Biochemist: The target is a Rap1a immunity protein domain-containing protein from Burkholderiales.

Target sequence: MRKQMLAVFLGLSATSACHADMTRTWAMSGSDLALALEGKMPTQFHEGEAQRQFSSAYGQAYILGVADDTRGKRWCSSTGILPHEMADRVHTYLSGLSTEQLRGNAASLVGEALQKELPCSQR

Starting minibinder: HKYTDKELEKIIKKNSKKLREGKMTEKEAKEAFKLAQYAAENKMKPKFIFELLALAFAWAAKNGKEDLFFH

The two are predicted to dock like this:
């Protein structure tokens, strides 16, 4: 198991000029995050339990990363919310958005969801 | 090498501490991501998949390297 079988992940081009034209704020769309949370994100695994669990864990970890960066600024919790409870609220928020809104940046939408669902009392 | 639950717990605990102290490295973040893939492939408890991914993504966010993991 420790033998290095190099699965070459996406090699970024050695030429940076092609990538300079891309918006660096678009890492994941709201629709991509919704699919991930639903266990439907395309992965390197065949479809099945491993794919579903990795997809769901990926979406939850994404939300947690945004949440940690914005805690006390955009959202607050008086009792400590569990990661999966937070992810459920974000997923519910996304499910109420239009297709056009879901094309937006997932991190921005997570921040909006947390601000709406878990507002700081001062705001 | 086959990882046990206890080995993954120790790795998660150690890297969580390193992340809080700003000492987690890019190599360790990439390894955490690979261990999350290992845990999924080997049908280990779903919590290991999540916790390892959370470490890798938290490191990436703190270091402005989100592109390593968010395709």

The structures and outcomes we discuss are computed predictions, plausible but unconfirmed by measurement.

Does the binder edit A40→L damage the interface?

Structural biologist: Yes, binding is predicted to suffer. A40, in the binder's second helix, rests against target F45 and F54. With leucine, the binder cannot be placed reliably, which suggests that those rings leave room for little more than a methyl group.

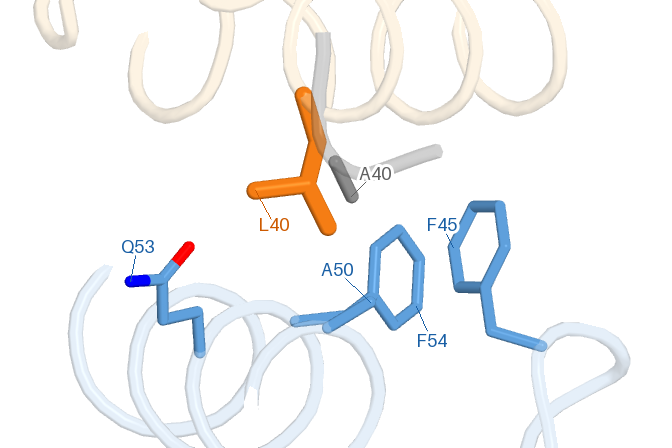
A40→L beside target F45, A50, Q53 and F54, with the old side chain gray, the new one orange and target residues blue. Dashes in these pictures mark polar contacts in a single prediction; only those that persist from model to model count as bonds in the text.

Biochemist: What is the expected effect of F57→V?

Structural biologist: It is expected to diminish binding. F57, in the binder's third helix, lies against target Y58 and A61, and the valine variant has no dependable pose. Valine is still hydrophobic, but probably too short to cover the same surface.

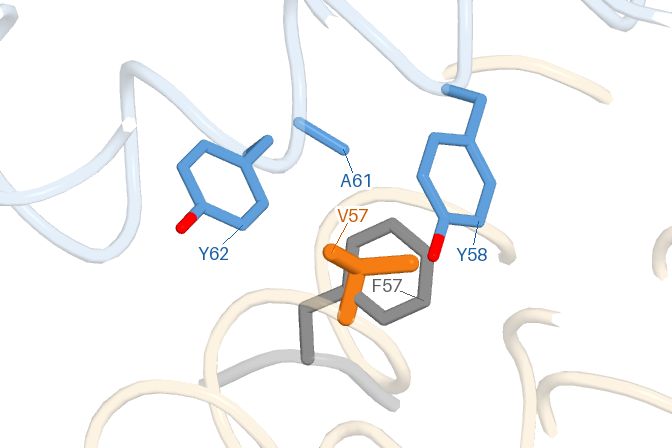
F57→V with target Y58, A61 and Y62.

Biochemist: What happens when the binder carries I49→N?

Structural biologist: Predicted binding deteriorates. I49, also in the third helix, touches target Q53, F54 and A57. Asparagine leaves the docking uncertain, perhaps because its polar amide is a poor match for that largely nonpolar patch.

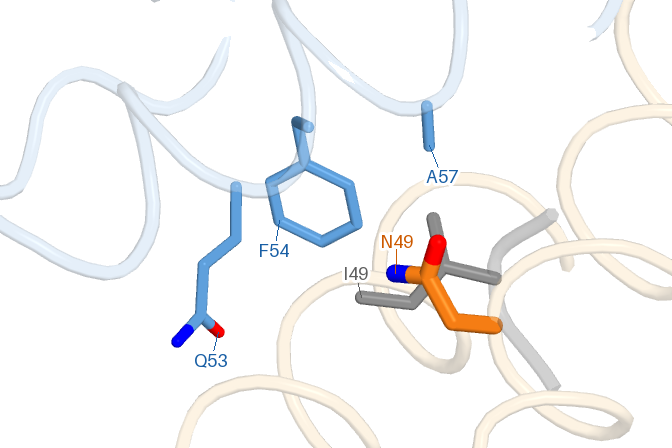
I49→N with target Q53, F54 and A57.

Biochemist: Can the H1→S + K6→E + I49→M + F57→V variant out-bind the running best?

Structural biologist: No, it is predicted to fall short, and no clear pose emerges. Binder H1, at the chain's tip, and K6, in the first helix, have no stable target contacts, whereas I49 and F57 do. F57→V is unfavorable alone, making it a suspect, but the other edits may contribute.

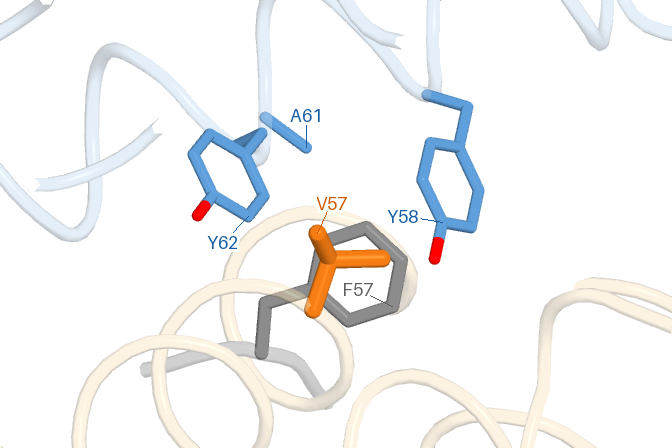
F57→V from the combined variant, with target Y58, A61 and Y62.

Biochemist: Does F57→Y leave binding unchanged?

Structural biologist: No, modelled binding goes down, and the binder's placement becomes doubtful. Tyrosine keeps the ring that meets target Y58 and A61, so aromatic character alone seems insufficient. Its hydroxyl may lack space or a hydrogen-bond partner.

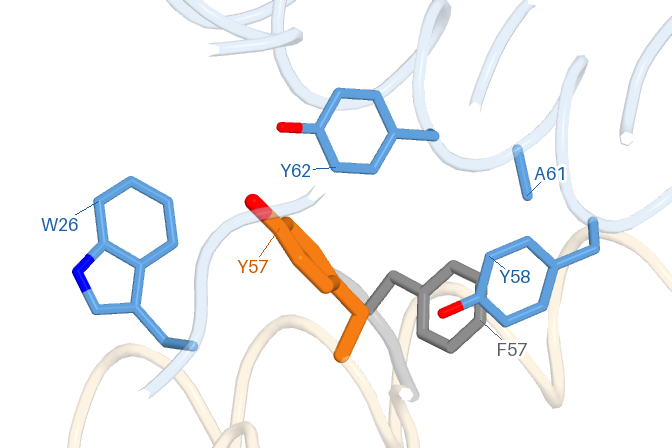
F57→Y with target W26, Y58, A61 and Y62.

Biochemist: Does F57→D harm the interface?

Structural biologist: Yes, binding is expected to suffer, again without a trustworthy pose. Aspartate offers a short, charged side chain where a ring meets target Y58 and A61. Taken with valine and tyrosine, it suggests that this site needs both bulk and a wholly nonpolar side chain.

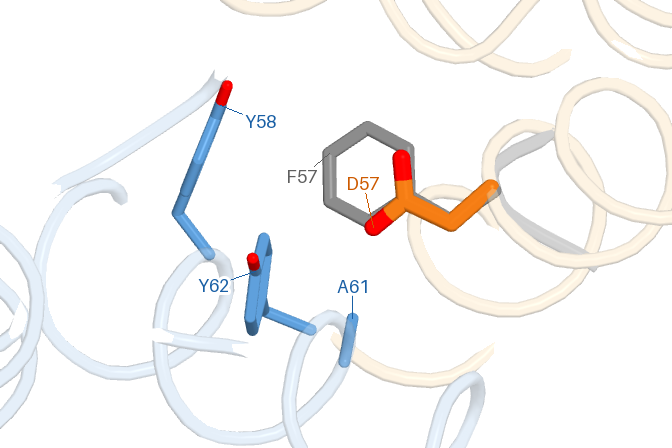
F57→D, superimposed on the earlier design's pose, with target Y58, A61 and Y62.

Biochemist: What effect should we expect from A58→T?

Structural biologist: It is expected to enhance binding greatly. Binder A58, in the third helix, has no consistent partner, but threonine reaches target D68, and binder F33 gains contact with target Y58. A slightly larger, polar side chain plausibly fills a gap beside the aspartate, though no hydrogen bond is predicted between them. A58→T is carried forward in the new running best.

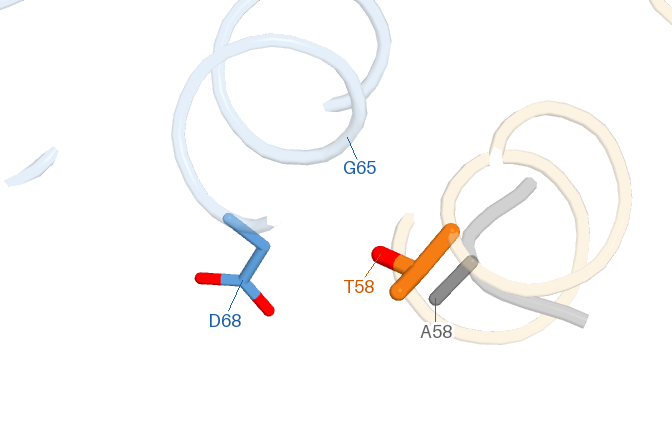
A58→T with target G65 and D68.

Biochemist: What happens to binding with K65→L?

Structural biologist: It stays about level in the prediction. Binder K65 sits in a loop with no lasting target contact, while leucine meets target W26 and the binder shifts. Binder F69 gains target A107 but loses its backbone hydrogen bond to target Y58. Binder F70 leaves target A27 and M28, and binder E66 nears the like charge of target D69. Gains and losses may cancel, and the edit is not kept.

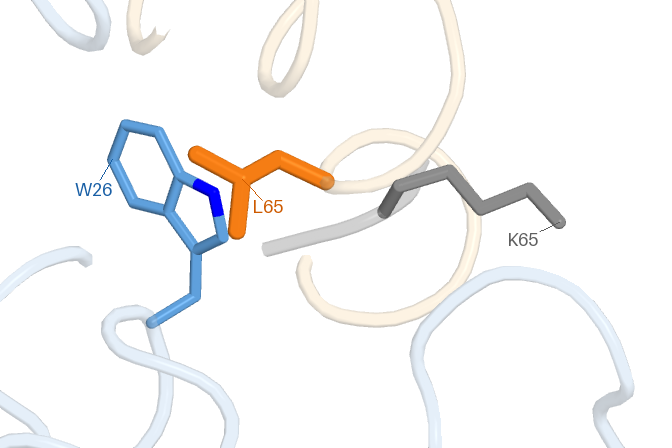
K65→L with target W26, the old binder superimposed on the new pose.

Biochemist: Can the E66→W variant out-bind the running best?

Structural biologist: Yes, it is predicted to. The binder's loop residue E66 forms a salt bridge with target R24 and touches W26. Tryptophan instead settles against target Y62 and V66. Burying that nonpolar surface apparently outweighs losing the salt bridge and binder F70's contact with target A27. The running best now carries A58→T + E66→W.

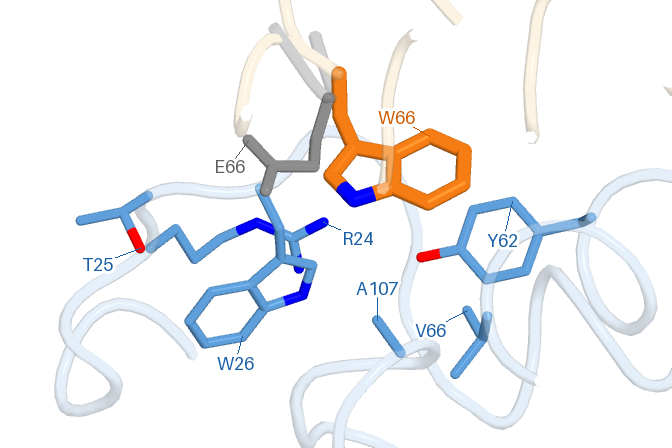
E66→W with target R24, W26, Y62 and V66.

Biochemist: Does A54→V leave binding as it is?

Structural biologist: No, computed binding drops sharply. A54, in the binder's third helix, only grazes target A61 and L64. Valine meets target A57 instead, in a shifted pose. Binder I49 and F50 pick up contacts, but binder F33 loses target Y58, and binder Q37 and A40 lose target F54. In this background, the added bulk may lever the second helix away from those rings.

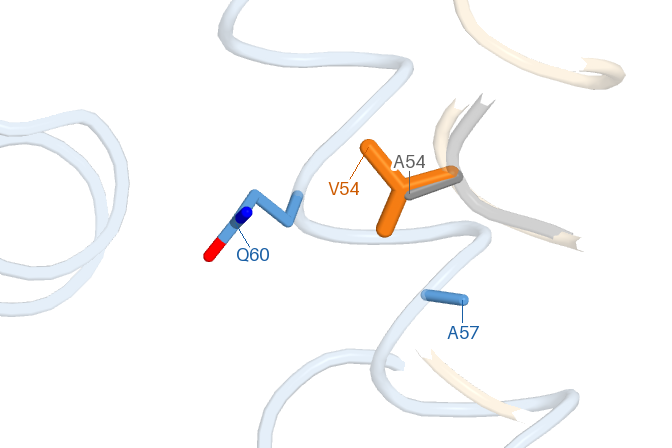
A54→V with target A57 and Q60, the old binder superimposed on the new pose.

Biochemist: Does F33→I + A40→M + E41→M + F57→V damage the interface?

Structural biologist: Yes, predicted binding suffers badly, with no reliable docking. In the running best, binder F33 touches target Y58, binder A40 and E41 share target F45, and binder F57 spans target Y58, A61 and Y62. Removing two rings while enlarging the alanine could create both gaps and crowding, but the individual effects cannot be separated.

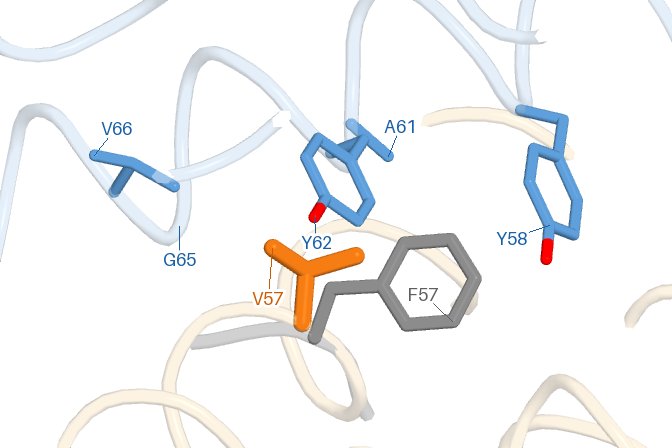
F57→V from this variant, superimposed on the earlier design's pose, with target Y58, A61 and Y62.

Biochemist: What is the expected effect of binder A61→H?

Structural biologist: It is expected to have little effect. This third-helix alanine touches target G65 and D69, while histidine keeps G65 and trades D69 for V66. The position seems to accommodate a ring without profiting from it, so alanine stays.

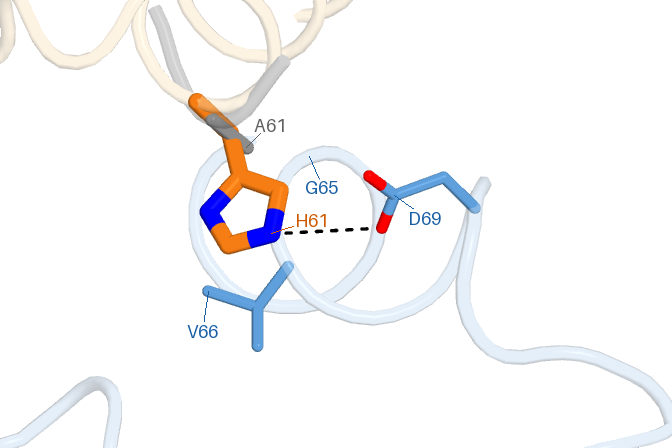
Binder A61→H with target G65, V66 and D69.

Biochemist: What happens when the binder carries K62→W?

Structural biologist: Modelled binding deteriorates severely. K62, in the binder's third helix, forms a salt bridge with target D68. Tryptophan cannot replace that charge pairing, and its bulk may add to the cost, though the pose is too uncertain to tell.

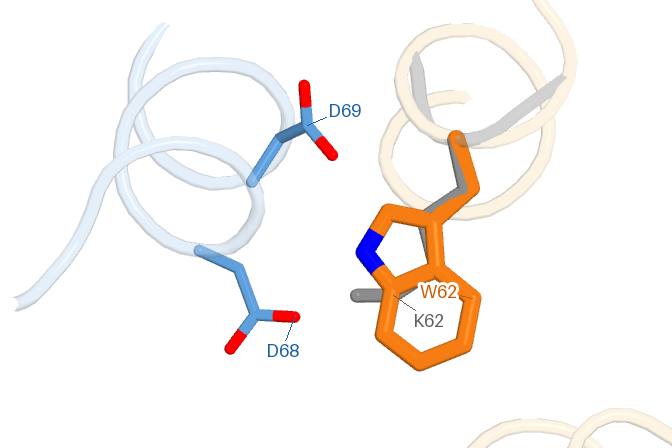
K62→W, superimposed on the earlier design's pose, with target D68 and D69.

Biochemist: Can I49→E + L53→W + A54→W + F57→T out-bind the running best?

Structural biologist: No, it is predicted to fall far short, and it finds no convincing pose. All four positions line the binder's third helix, facing the target's helical stretch from F54 to L64. Adding a charge and two large rings while removing phenylalanine probably spoils that close nonpolar fit, though no single edit can be blamed.

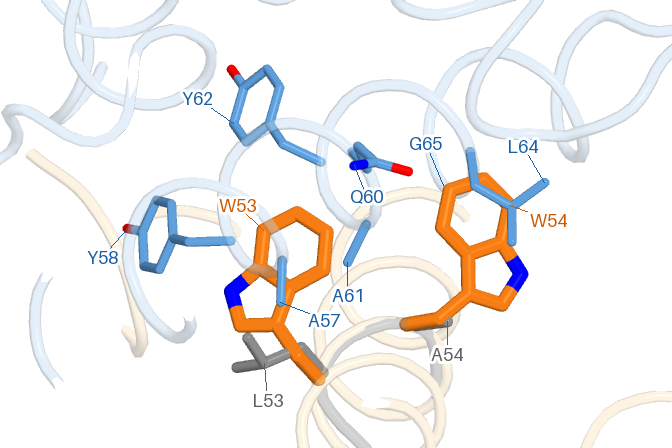
L53→W + A54→W, superimposed on the earlier design's pose, with target A57, Y58, A61 and L64.

Biochemist: Is binding unchanged by L53→M?

Structural biologist: No, predicted binding goes down. Binder L53 nestles against target F54, A57 and Y58. Methionine keeps those neighbors and adds target A61, while binder F70 regains target A27, so the contacts don't explain the decline. One possibility is that the more flexible methionine costs more to hold in place.

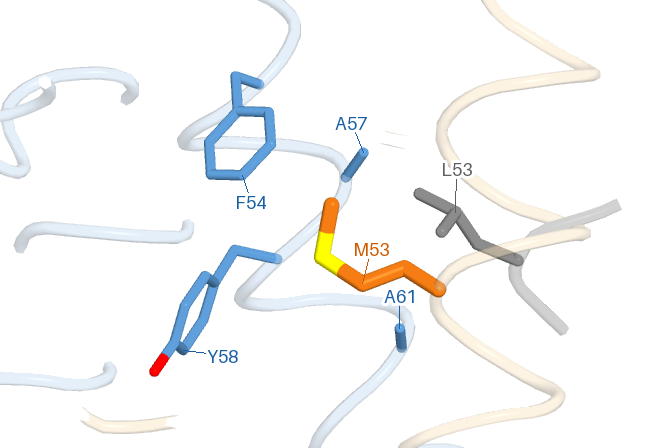
L53→M with target F54, A57, Y58 and A61.

Biochemist: Does K62→I harm the interface?

Structural biologist: Yes, binding is expected to suffer greatly. The salt bridge to target D68 disappears, and isoleucine merely brushes target D69. A branched hydrocarbon presumably has little to offer these two acidic residues.

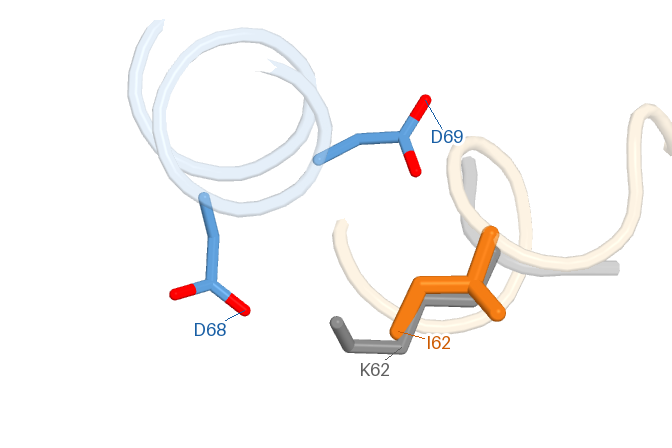
K62→I with target D68 and D69.

Biochemist: What effect is expected from K62→N?

Structural biologist: It is expected to diminish binding, though less than tryptophan or isoleucine. Asparagine loses the salt bridge and only skims target D68 and D69. Its polarity may suit them better, but all three replacements point to a role for the positive charge. Binder K62 stays.

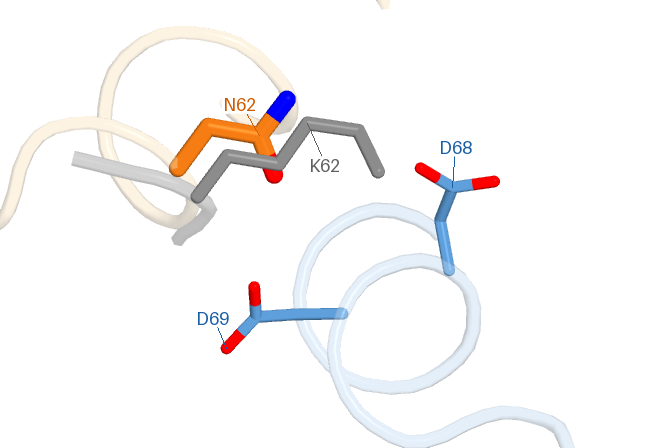
K62→N with target D68 and D69.

Biochemist: What happens to binding with N15→Y + F50→Y + A54→V + W66→E?

Structural biologist: Predicted binding improves, and all four edits are carried forward. Binder position 15, in the first helix, has no stable target contact before or after. In the third helix, F50 touches target Q60, A61, L64 and P83, whereas tyrosine keeps only L64, and binder V54 now rests on target A61. The restored binder E66 meets target Y62 and A107, although it lies near the like charge of target D69.

Elsewhere, binder E41 gains a hydrogen bond to target Q44, and binder D67 touches target A27 and hydrogen-bonds to the backbone of target M28. Binder I49 loses target A57. The new hydrogen bonds may help, but no one edit can take the credit. Since A54→V alone fares very poorly and tryptophan outranks glutamate at 66 in the earlier comparison, these positions seem to depend on their surroundings.

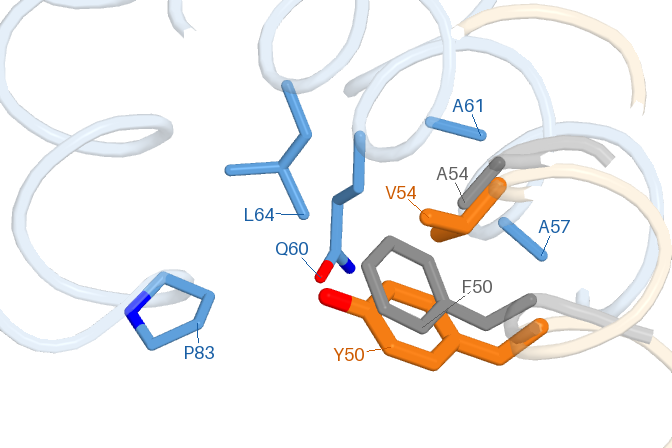
F50→Y + A54→V with target A57, Q60, A61, L64 and P83.

Biochemist: Which variant is best overall?

Structural biologist: That last one, which is predicted to bind far better than the start and has a confidently modelled interface. With position 66 back to glutamate, its net edits are N15→Y + F50→Y + A54→V + A58→T.

Its sequence is: HKYTDKELEKIIKKYSKKLREGKMTEKEAKEAFKLAQYAAENKMKPKFIYELLVLAFTWAAKNGKEDLFFH

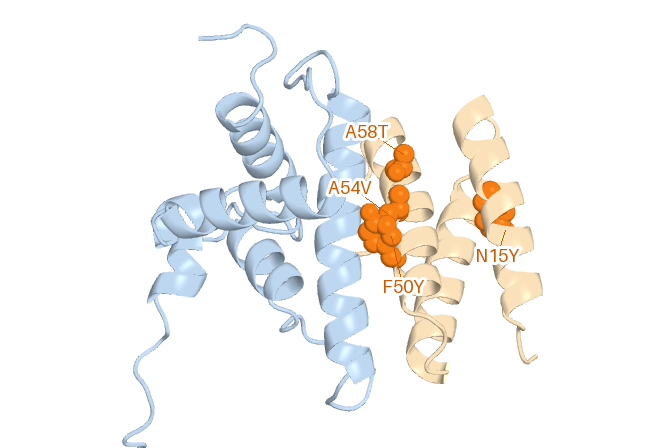
The whole final complex, with the target pale blue, the binder pale orange and side chains that differ from the start as orange spheres.

Biochemist: What does this target want from a binder?

Structural biologist: The predictions favor a closely fitted nonpolar face against target F45, F54, A57, Y58, A61 and Y62. On the binder, that means a small alanine at 40, a hydrophobic isoleucine at 49, leucine over methionine at 53, and phenylalanine at 57. Binder F33, Q37 and E41 extend that face, while binder D67, F69 and F70 add hydrogen bonds involving backbone atoms from the loop.

Beside target D68, they favor threonine at binder position 58, the largest gain from a single edit, and lysine at 62, although its salt bridge is not among the final predicted contacts. Binder positions 61 and 65 tolerate the replacements tried, and 66 can hold tryptophan or glutamate, depending on context. Valine at 54 is favored only within the combination that includes tyrosine at 50.

The predictions argue against extra bulk at binder position 40, a polar side chain at 49, a smaller or more polar one at 57, and losing the positive charge at 62.